# A nanobody against a bacterial NADH-dependent dehydrogenase, variant by variant

The starting design is a nanobody whose CDR1 and CDR3 loops rest against strands of a bacterial NADH-dependent dehydrogenase, possibly a single domain of it. All structures and binding outcomes here are computed, and none has been measured.

Target: MPVQDVVWDTIAANSSSDWFIHGYSDTEAVVFSIVVFPGTGEGVPYPEAHATLTQGESFQHVDGTQAYKIYIQNNAPFNSCDVHVLAIVESL

Starting binder: QVQLVESGGGLVQPGGSLRLSCAASGFTPGMFSRHSLGWFRQAPGQGLEAVAAISGNDGSTYYADSVKGRFTISRDNSKNTLYLQMNSLRAEDTAVYYCAATGSENFLSPEDYKYWGQGTLVTVSS

A model of the two together, with the target as the first chain:
């Protein structure tokens, strides 16, 4: 069962971002989850790592594979968060 | 807050060489090296064309057929900088060149990229 780190980025305080992940077959089931850390170099002692993952759309990419639109909201009001999006992929 | 700034464009004669640089800022420590990077170009009246890409995962490089053997993409993670060495330049290489970065495993198409520079003009003309 492969678990793939498919996004790695930083989201500013109280901000959202989105990614477009593709390359999956129509015989694969894909679930996304996140791991969140407070951004490095922030001046806030013990900043919180709070983020919400929303998986919005699935559709066929121009390359012929299944694609997914994902959204992440950083809910920390004063610090950035580093996020890793993991894809859990199971063949059907 | 991530910024990408291209430099090194200019006017060059056919057969000449240029080296483009792209300086990145605003990445948290270690994050630039995890990002895949690409060069894209747009000639007047044309759509955006992928030129070259380099993976943040394993350093694999990819080139458009039109530039293969003439252009070399490279990166220096200690300086947060991306390069494009352009040799044997031709008139058809005239375009605005953009650097781009993505923290996604997908990096071969323009829609995979989140951060974009402002562009630097390369003109190949006698």
């Amino acid at each position: 069962m492969p678990v793939q780190d498919v996004v790695w980025d930083t989201i500013a305080a109280n901000s959202s971002s989105d990614w477009f992940i593709h390359g999956y077959s129509d015989t694969e089931a894909v679930v996304f989850s996140i791991v969140v850390f407070p951004g490095t170099g922030e001046g806030v002692p013990y900043p919180e790592a709070h983020a919400t993952l929303t998986q919005g759309e699935s559709f066929q990419h121009v390359d012929g594979t299944q694609a997914y639109k994902i959204y992440i909201q950083n809910n920390a009001p004063f610090n950035s968060c580093d996020v890793h999006v993991l894809a859990i992929v199971e063949s059907l | 807050q991530v910024q990408l700034v291209e430099s090194g464009g200019g006017l060059v004669q056919p057969g000449g060489s240029l080296r483009l640089s792209c300086a990145a800022s605003g990445f948290t420590p270690g994050m630039f090296s995890r990002h895949s990077l690409g060069w894209f170009r747009q000639a007047p009246g044309q759509g955006l064309e992928a030129v070259a890409a380099i993976s943040g995962n394993d350093g694999s490089t990819y080139y458009a057929d039109s530039v293969k053997g003439r252009f070399t993409i490279s990166r220096d993670n200690s300086k947060n900088t991306l390069y494009l060495q352009m040799n044997s330049l031709r008139a058809e290489d005239t375009a605005v060149y953009y650097c781009a970065a993505t923290g996604s495993e997908n990096f071969l198409s323009p829609e995979d990229y989140k951060y974009w520079g402002q562009g630097t003009l390369v003109t190949v003309s006698s």

Numbering runs sequentially along each chain and follows no antibody scheme. In CDR3, binder G103 and E105 form backbone-to-backbone hydrogen bonds with target W8 and V6. Binder N106 and D112 meet target H22, K114 pairs with target D18, and Y115 rests on target D9. From CDR1, binder T28, M31, R34 and H35 gather around target W8, D9 and T10.

## G103→L

The first variant carries G103→L and is predicted to bind more weakly than the starting design. Glycine's backbone pairs with target W8, whereas the leucine variant cannot be placed reliably. So close an approach may leave little room for a side chain.

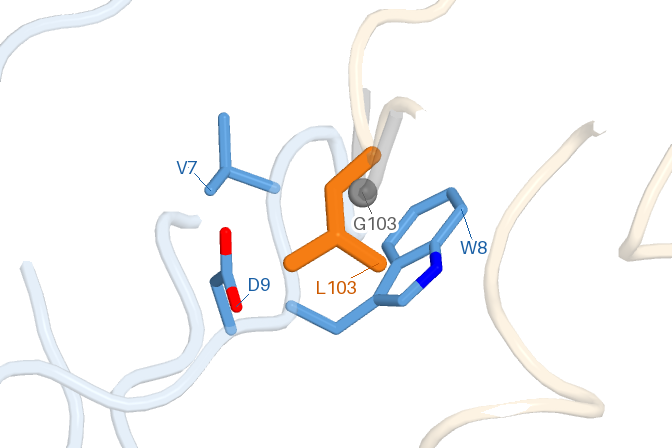
G103→L laid onto the earlier pose near target V7, W8 and D9, with the old residue gray, the new one orange and the target blue. Here and below, any dashes link polar atoms that lie close in one sampled model; a bond that most other predictions lack is treated as absent in the text.

## G103→Y

For G103→Y, the computed verdict is unfavorable. Again no dependable pose emerges, consistent with bulk disturbing the backbone pairing with target W8. Glycine stays.

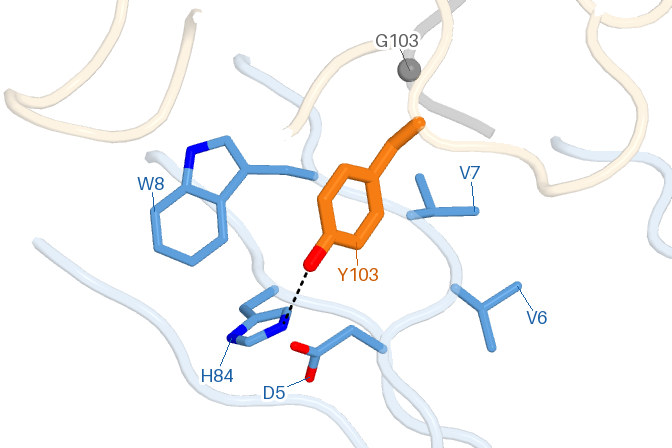
G103→Y beside target D5, V6, V7, W8 and H84.

## H35→V

The binder receives H35→V, and predicted binding declines. Histidine lies against target W8 and D9 and hydrogen-bonds to D9. Valine is shorter and lacks a polar group, a plausible cause, though its pose is too uncertain to tell.

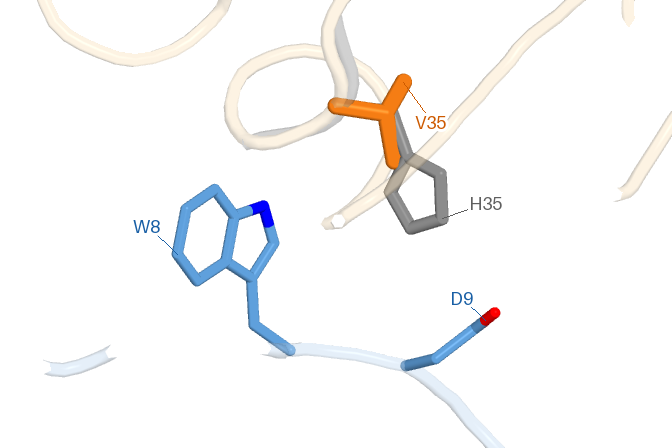
H35→V laid onto the earlier pose, with target W8 and D9.

## P29→E

Carrying P29→E, the binder roughly matches the starting design in modelled binding. Proline only grazes target T40, and glutamate finds no lasting partner. Other shifts may cancel out: binder R34 loses its salt bridge to target D5, while binder K114 gains one to target D9.

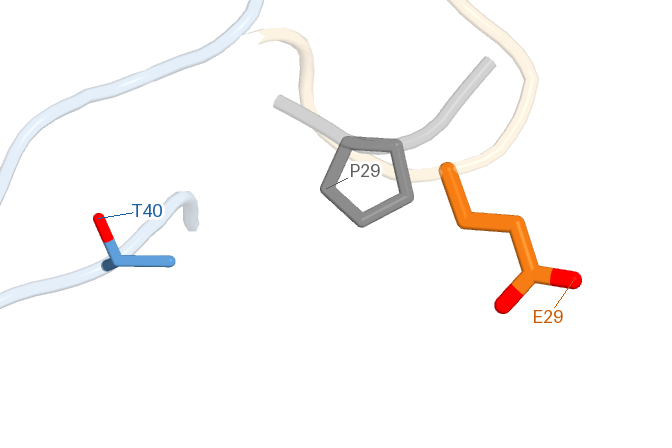
P29→E near target T40.

## P29→A

According to the prediction, P29→A binds about as well as the start. Alanine also gives up the faint touch on target T40, suggesting that this position contributes little. The start remains the best design so far.

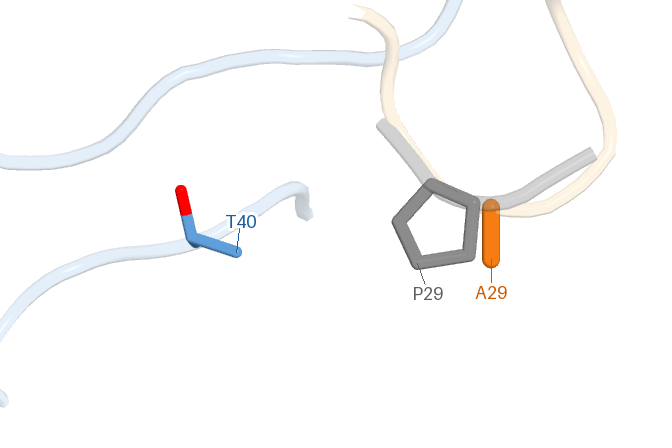
P29→A near target T40.

## E105→I

For predicted binding, E105→I is beneficial. Both residues pair with the backbone of target V6 and lie against it, so the contacts do not explain the gain. Removing a negative charge near target D5 may help. This variant becomes the best design so far.

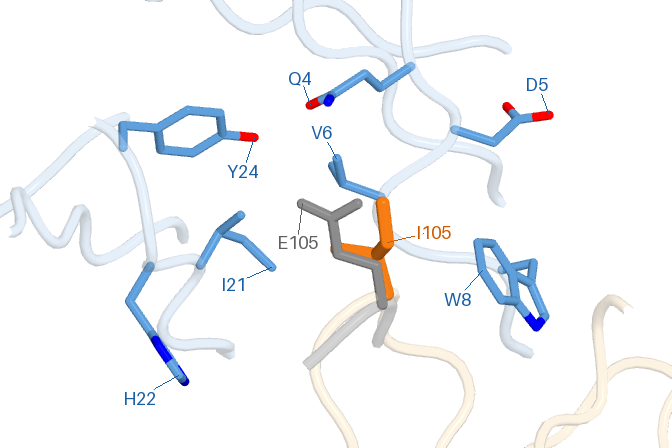
E105→I among target D5, V6, I21 and Y24.

## G103→L and S104→Y

With G103→L and S104→Y together, the binder is expected to bind far more weakly than the best design so far. Binder G103 pairs with target W8, and S104 skims two target strands, V6–W8 and W19–I21. Enlarging both leaves no trustworthy pose, perhaps through crowding, and the pair is dropped.

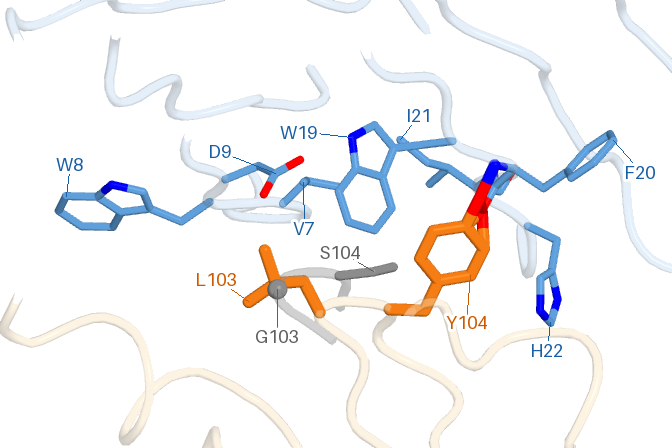
G103→L and S104→Y with target V7–D9 and W19–H22.

## M31→T and S104→V

The modelled verdict on M31→T with S104→V is unfavorable. Valine settles against target V7 and W19, but binder K114 loses its hold on W19. Threonine keeps methionine's contact with target W8 while losing D9 and D82. Either mutation could be responsible, and neither is kept.

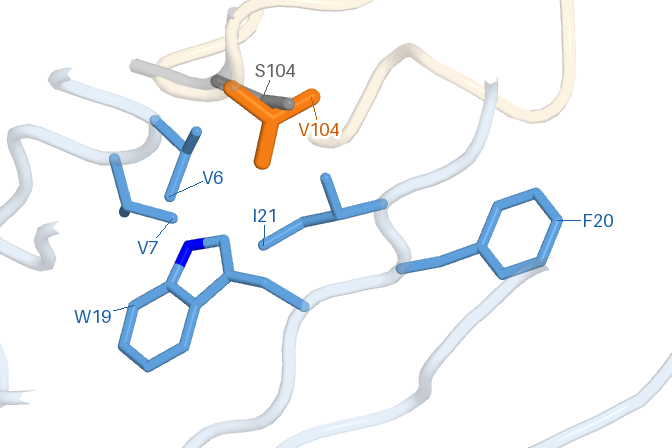
S104→V with target V6, V7 and W19–I21.

## S104→M and Y115→V

Introducing S104→M and Y115→V brings a decline in computed binding. Methionine reaches target W19, but valine loses tyrosine's hydrogen bond and packing with target D9, which binder H35 also releases. The effects cannot be separated, though added packing at binder position 104 clearly does not guarantee a gain.

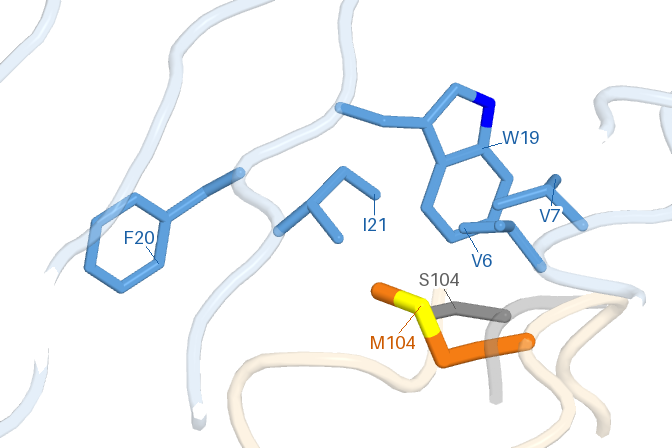
S104→M with target V6, V7 and W19–I21.

## K114→I

The binder carrying K114→I is predicted to underperform the best design so far. Isoleucine still leans on target W19, but lacks lysine's salt bridge to target D18 and its hydrogen bonds to target S17 and the D18 backbone. Lysine probably suits this spot because it offers both a nonpolar stem and a charged tip.

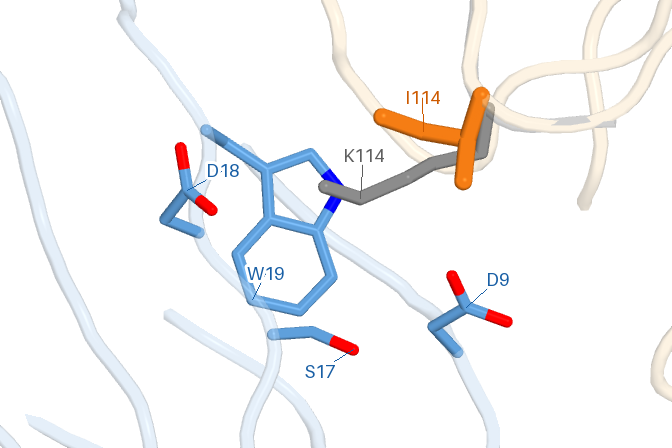
K114→I with target D9, S17, D18 and W19.

## N106→F

By prediction, N106→F binds far worse than the best design so far. Asparagine sits against target H22 and hydrogen-bonds to its backbone. Phenylalanine's larger, nonpolar side chain cannot make that bond, which may be why no reliable pose appears.

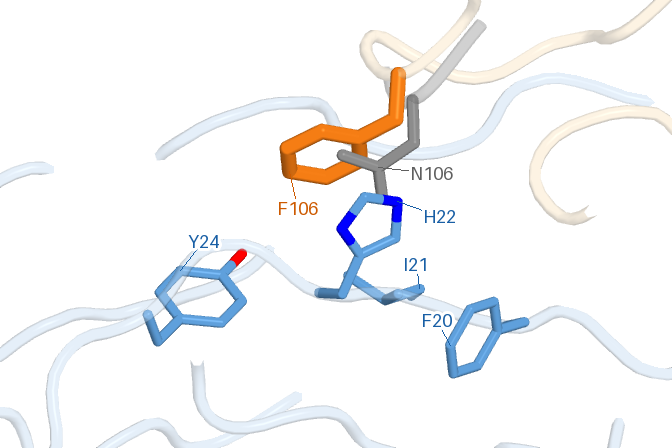
N106→F with target F20, I21, H22 and Y24.

## D112→S and Y115→F

For modelled binding, D112→S with Y115→F makes little difference. Binder position 112 loses its hydrogen bond to target H22, but binder S109 forms one, perhaps compensating. Binder positions 115 and 35 both let go of target D9, which suggests those contacts are dispensable and may not explain the earlier declines. The best design so far still carries only E105→I.

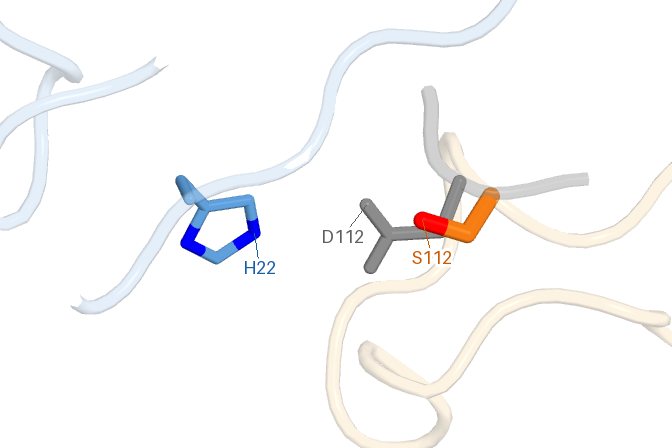
D112→S beside target H22.

## T28→R and I105→R

The variant with T28→R and I105→R is predicted to bind more strongly than the best design so far. Binder R28 trades threonine's contacts with target T10 for salt bridges to target E42 and D82 and a hydrogen bond to target S80. Binder R105 preserves the pairing with target V6, adds packing against target I21 and Y24, and hydrogen-bonds to target Q4 and the H22 backbone.

Long, positive side chains plausibly suit this acidic surface, although neither mutation can be credited alone. Both are carried forward.

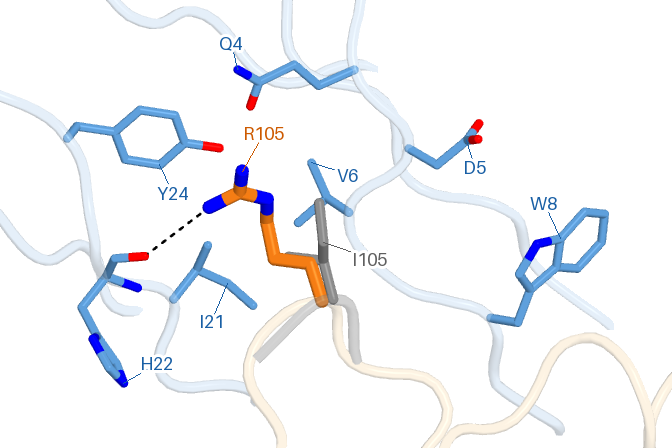
I105→R among target Q4, V6, I21, H22 and Y24.

## N57→F

For N57→F, the computed verdict is favorable. This CDR2 asparagine has no stable partner, whereas phenylalanine lies across target D5, V6, V7 and W8. Binder R105 gives up its hydrogen bonds to target Q4 and H22 and its contact with I21, but covering the strand with an aromatic ring apparently outweighs that. F57 joins the best design so far.

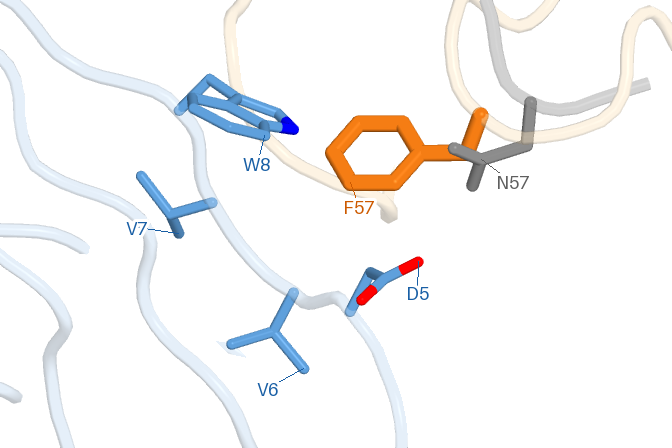
N57→F with target D5, V6, V7 and W8.

## R28→G and N106→R

The binder receives R28→G and N106→R, and predicted binding declines steeply. Glycine abandons the salt bridges to target E42 and D82, hydrogen bonds to target T40 and the surrounding packing. Binder R106 still hydrogen-bonds to target H22, though no longer to its backbone, and binder D112 loses its own bond there. Both mutations may contribute, and both are discarded.

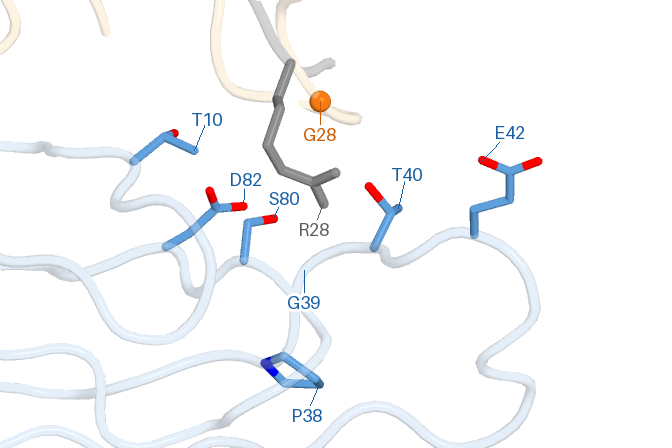
R28→G with target T10, G39, T40, E42 and D82.

## N106→Y

Carrying N106→Y, the binder falls short of the best design so far in modelled binding. Tyrosine retains a hydrogen bond to the backbone of target H22 and adds contact with target I21, but binder D112 loses its bond to H22. The polar ring may be easier to accommodate than phenylalanine while still unsettling its neighbors. Asparagine stays.

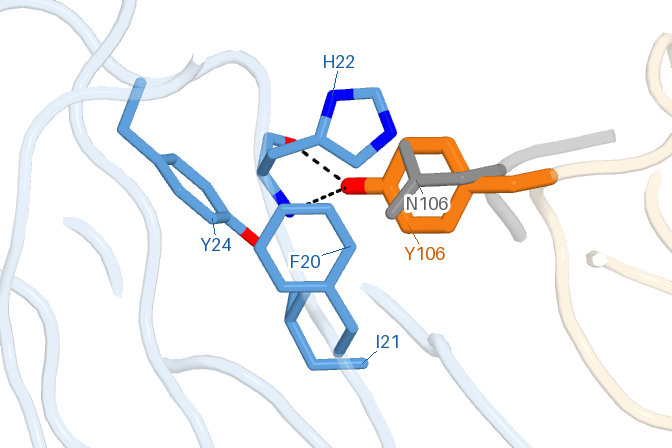
N106→Y with target F20, I21, H22 and Y24.

## M31→R

According to the prediction, M31→R binds worse than the best design so far. Arginine keeps methionine's packing against target W8 and D82 and adds a salt bridge to D82, so the contacts offer no clear explanation. Binder R28 already pairs with that aspartate, and a second positive charge may compete with it.

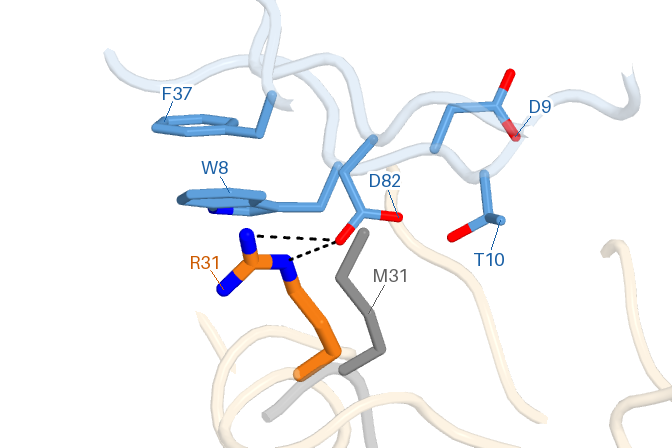
M31→R with target W8, D9, T10, F37 and D82.

## The resulting design

The best design overall carries T28→R, N57→F and E105→R. It is predicted to bind far better than the start, with moderate confidence in the modelled interface.

Final binder: QVQLVESGGGLVQPGGSLRLSCAASGFRPGMFSRHSLGWFRQAPGQGLEAVAAISGFDGSTYYADSVKGRFTISRDNSKNTLYLQMNSLRAEDTAVYYCAATGSRNFLSPEDYKYWGQGTLVTVSS

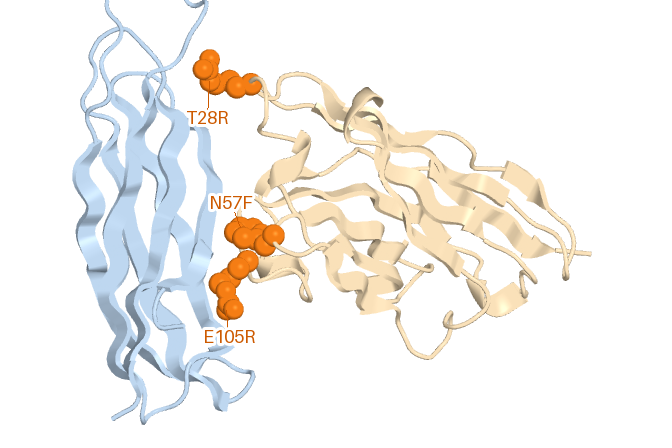
The final complex, with the target pale blue, the binder pale orange and side chains that differ from the start as orange spheres.

## What this target wants from a binder

The predictions favor a CDR3 that pairs its backbone with target V6 and W8, with glycine at binder position 103 and compact, polar asparagine at 106 to meet target H22. At binder position 105, isoleucine is preferred to glutamate, and arginine does well alongside R28, which reaches target E42 and D82. They also favor binder F57 across target D5–W8, M31 against target W8, and K114 beside target D18 and W19.

They disfavor bulk at binder positions 103 and 106, valine for H35, isoleucine for K114 and arginine for M31. Serine is the cautious choice at 104, although larger residues appear there only alongside other mutations. Binder position 29 tolerates alanine or glutamate, and D112→S with Y115→F is about neutral. An added contact or salt bridge is not enough in itself for a predicted gain.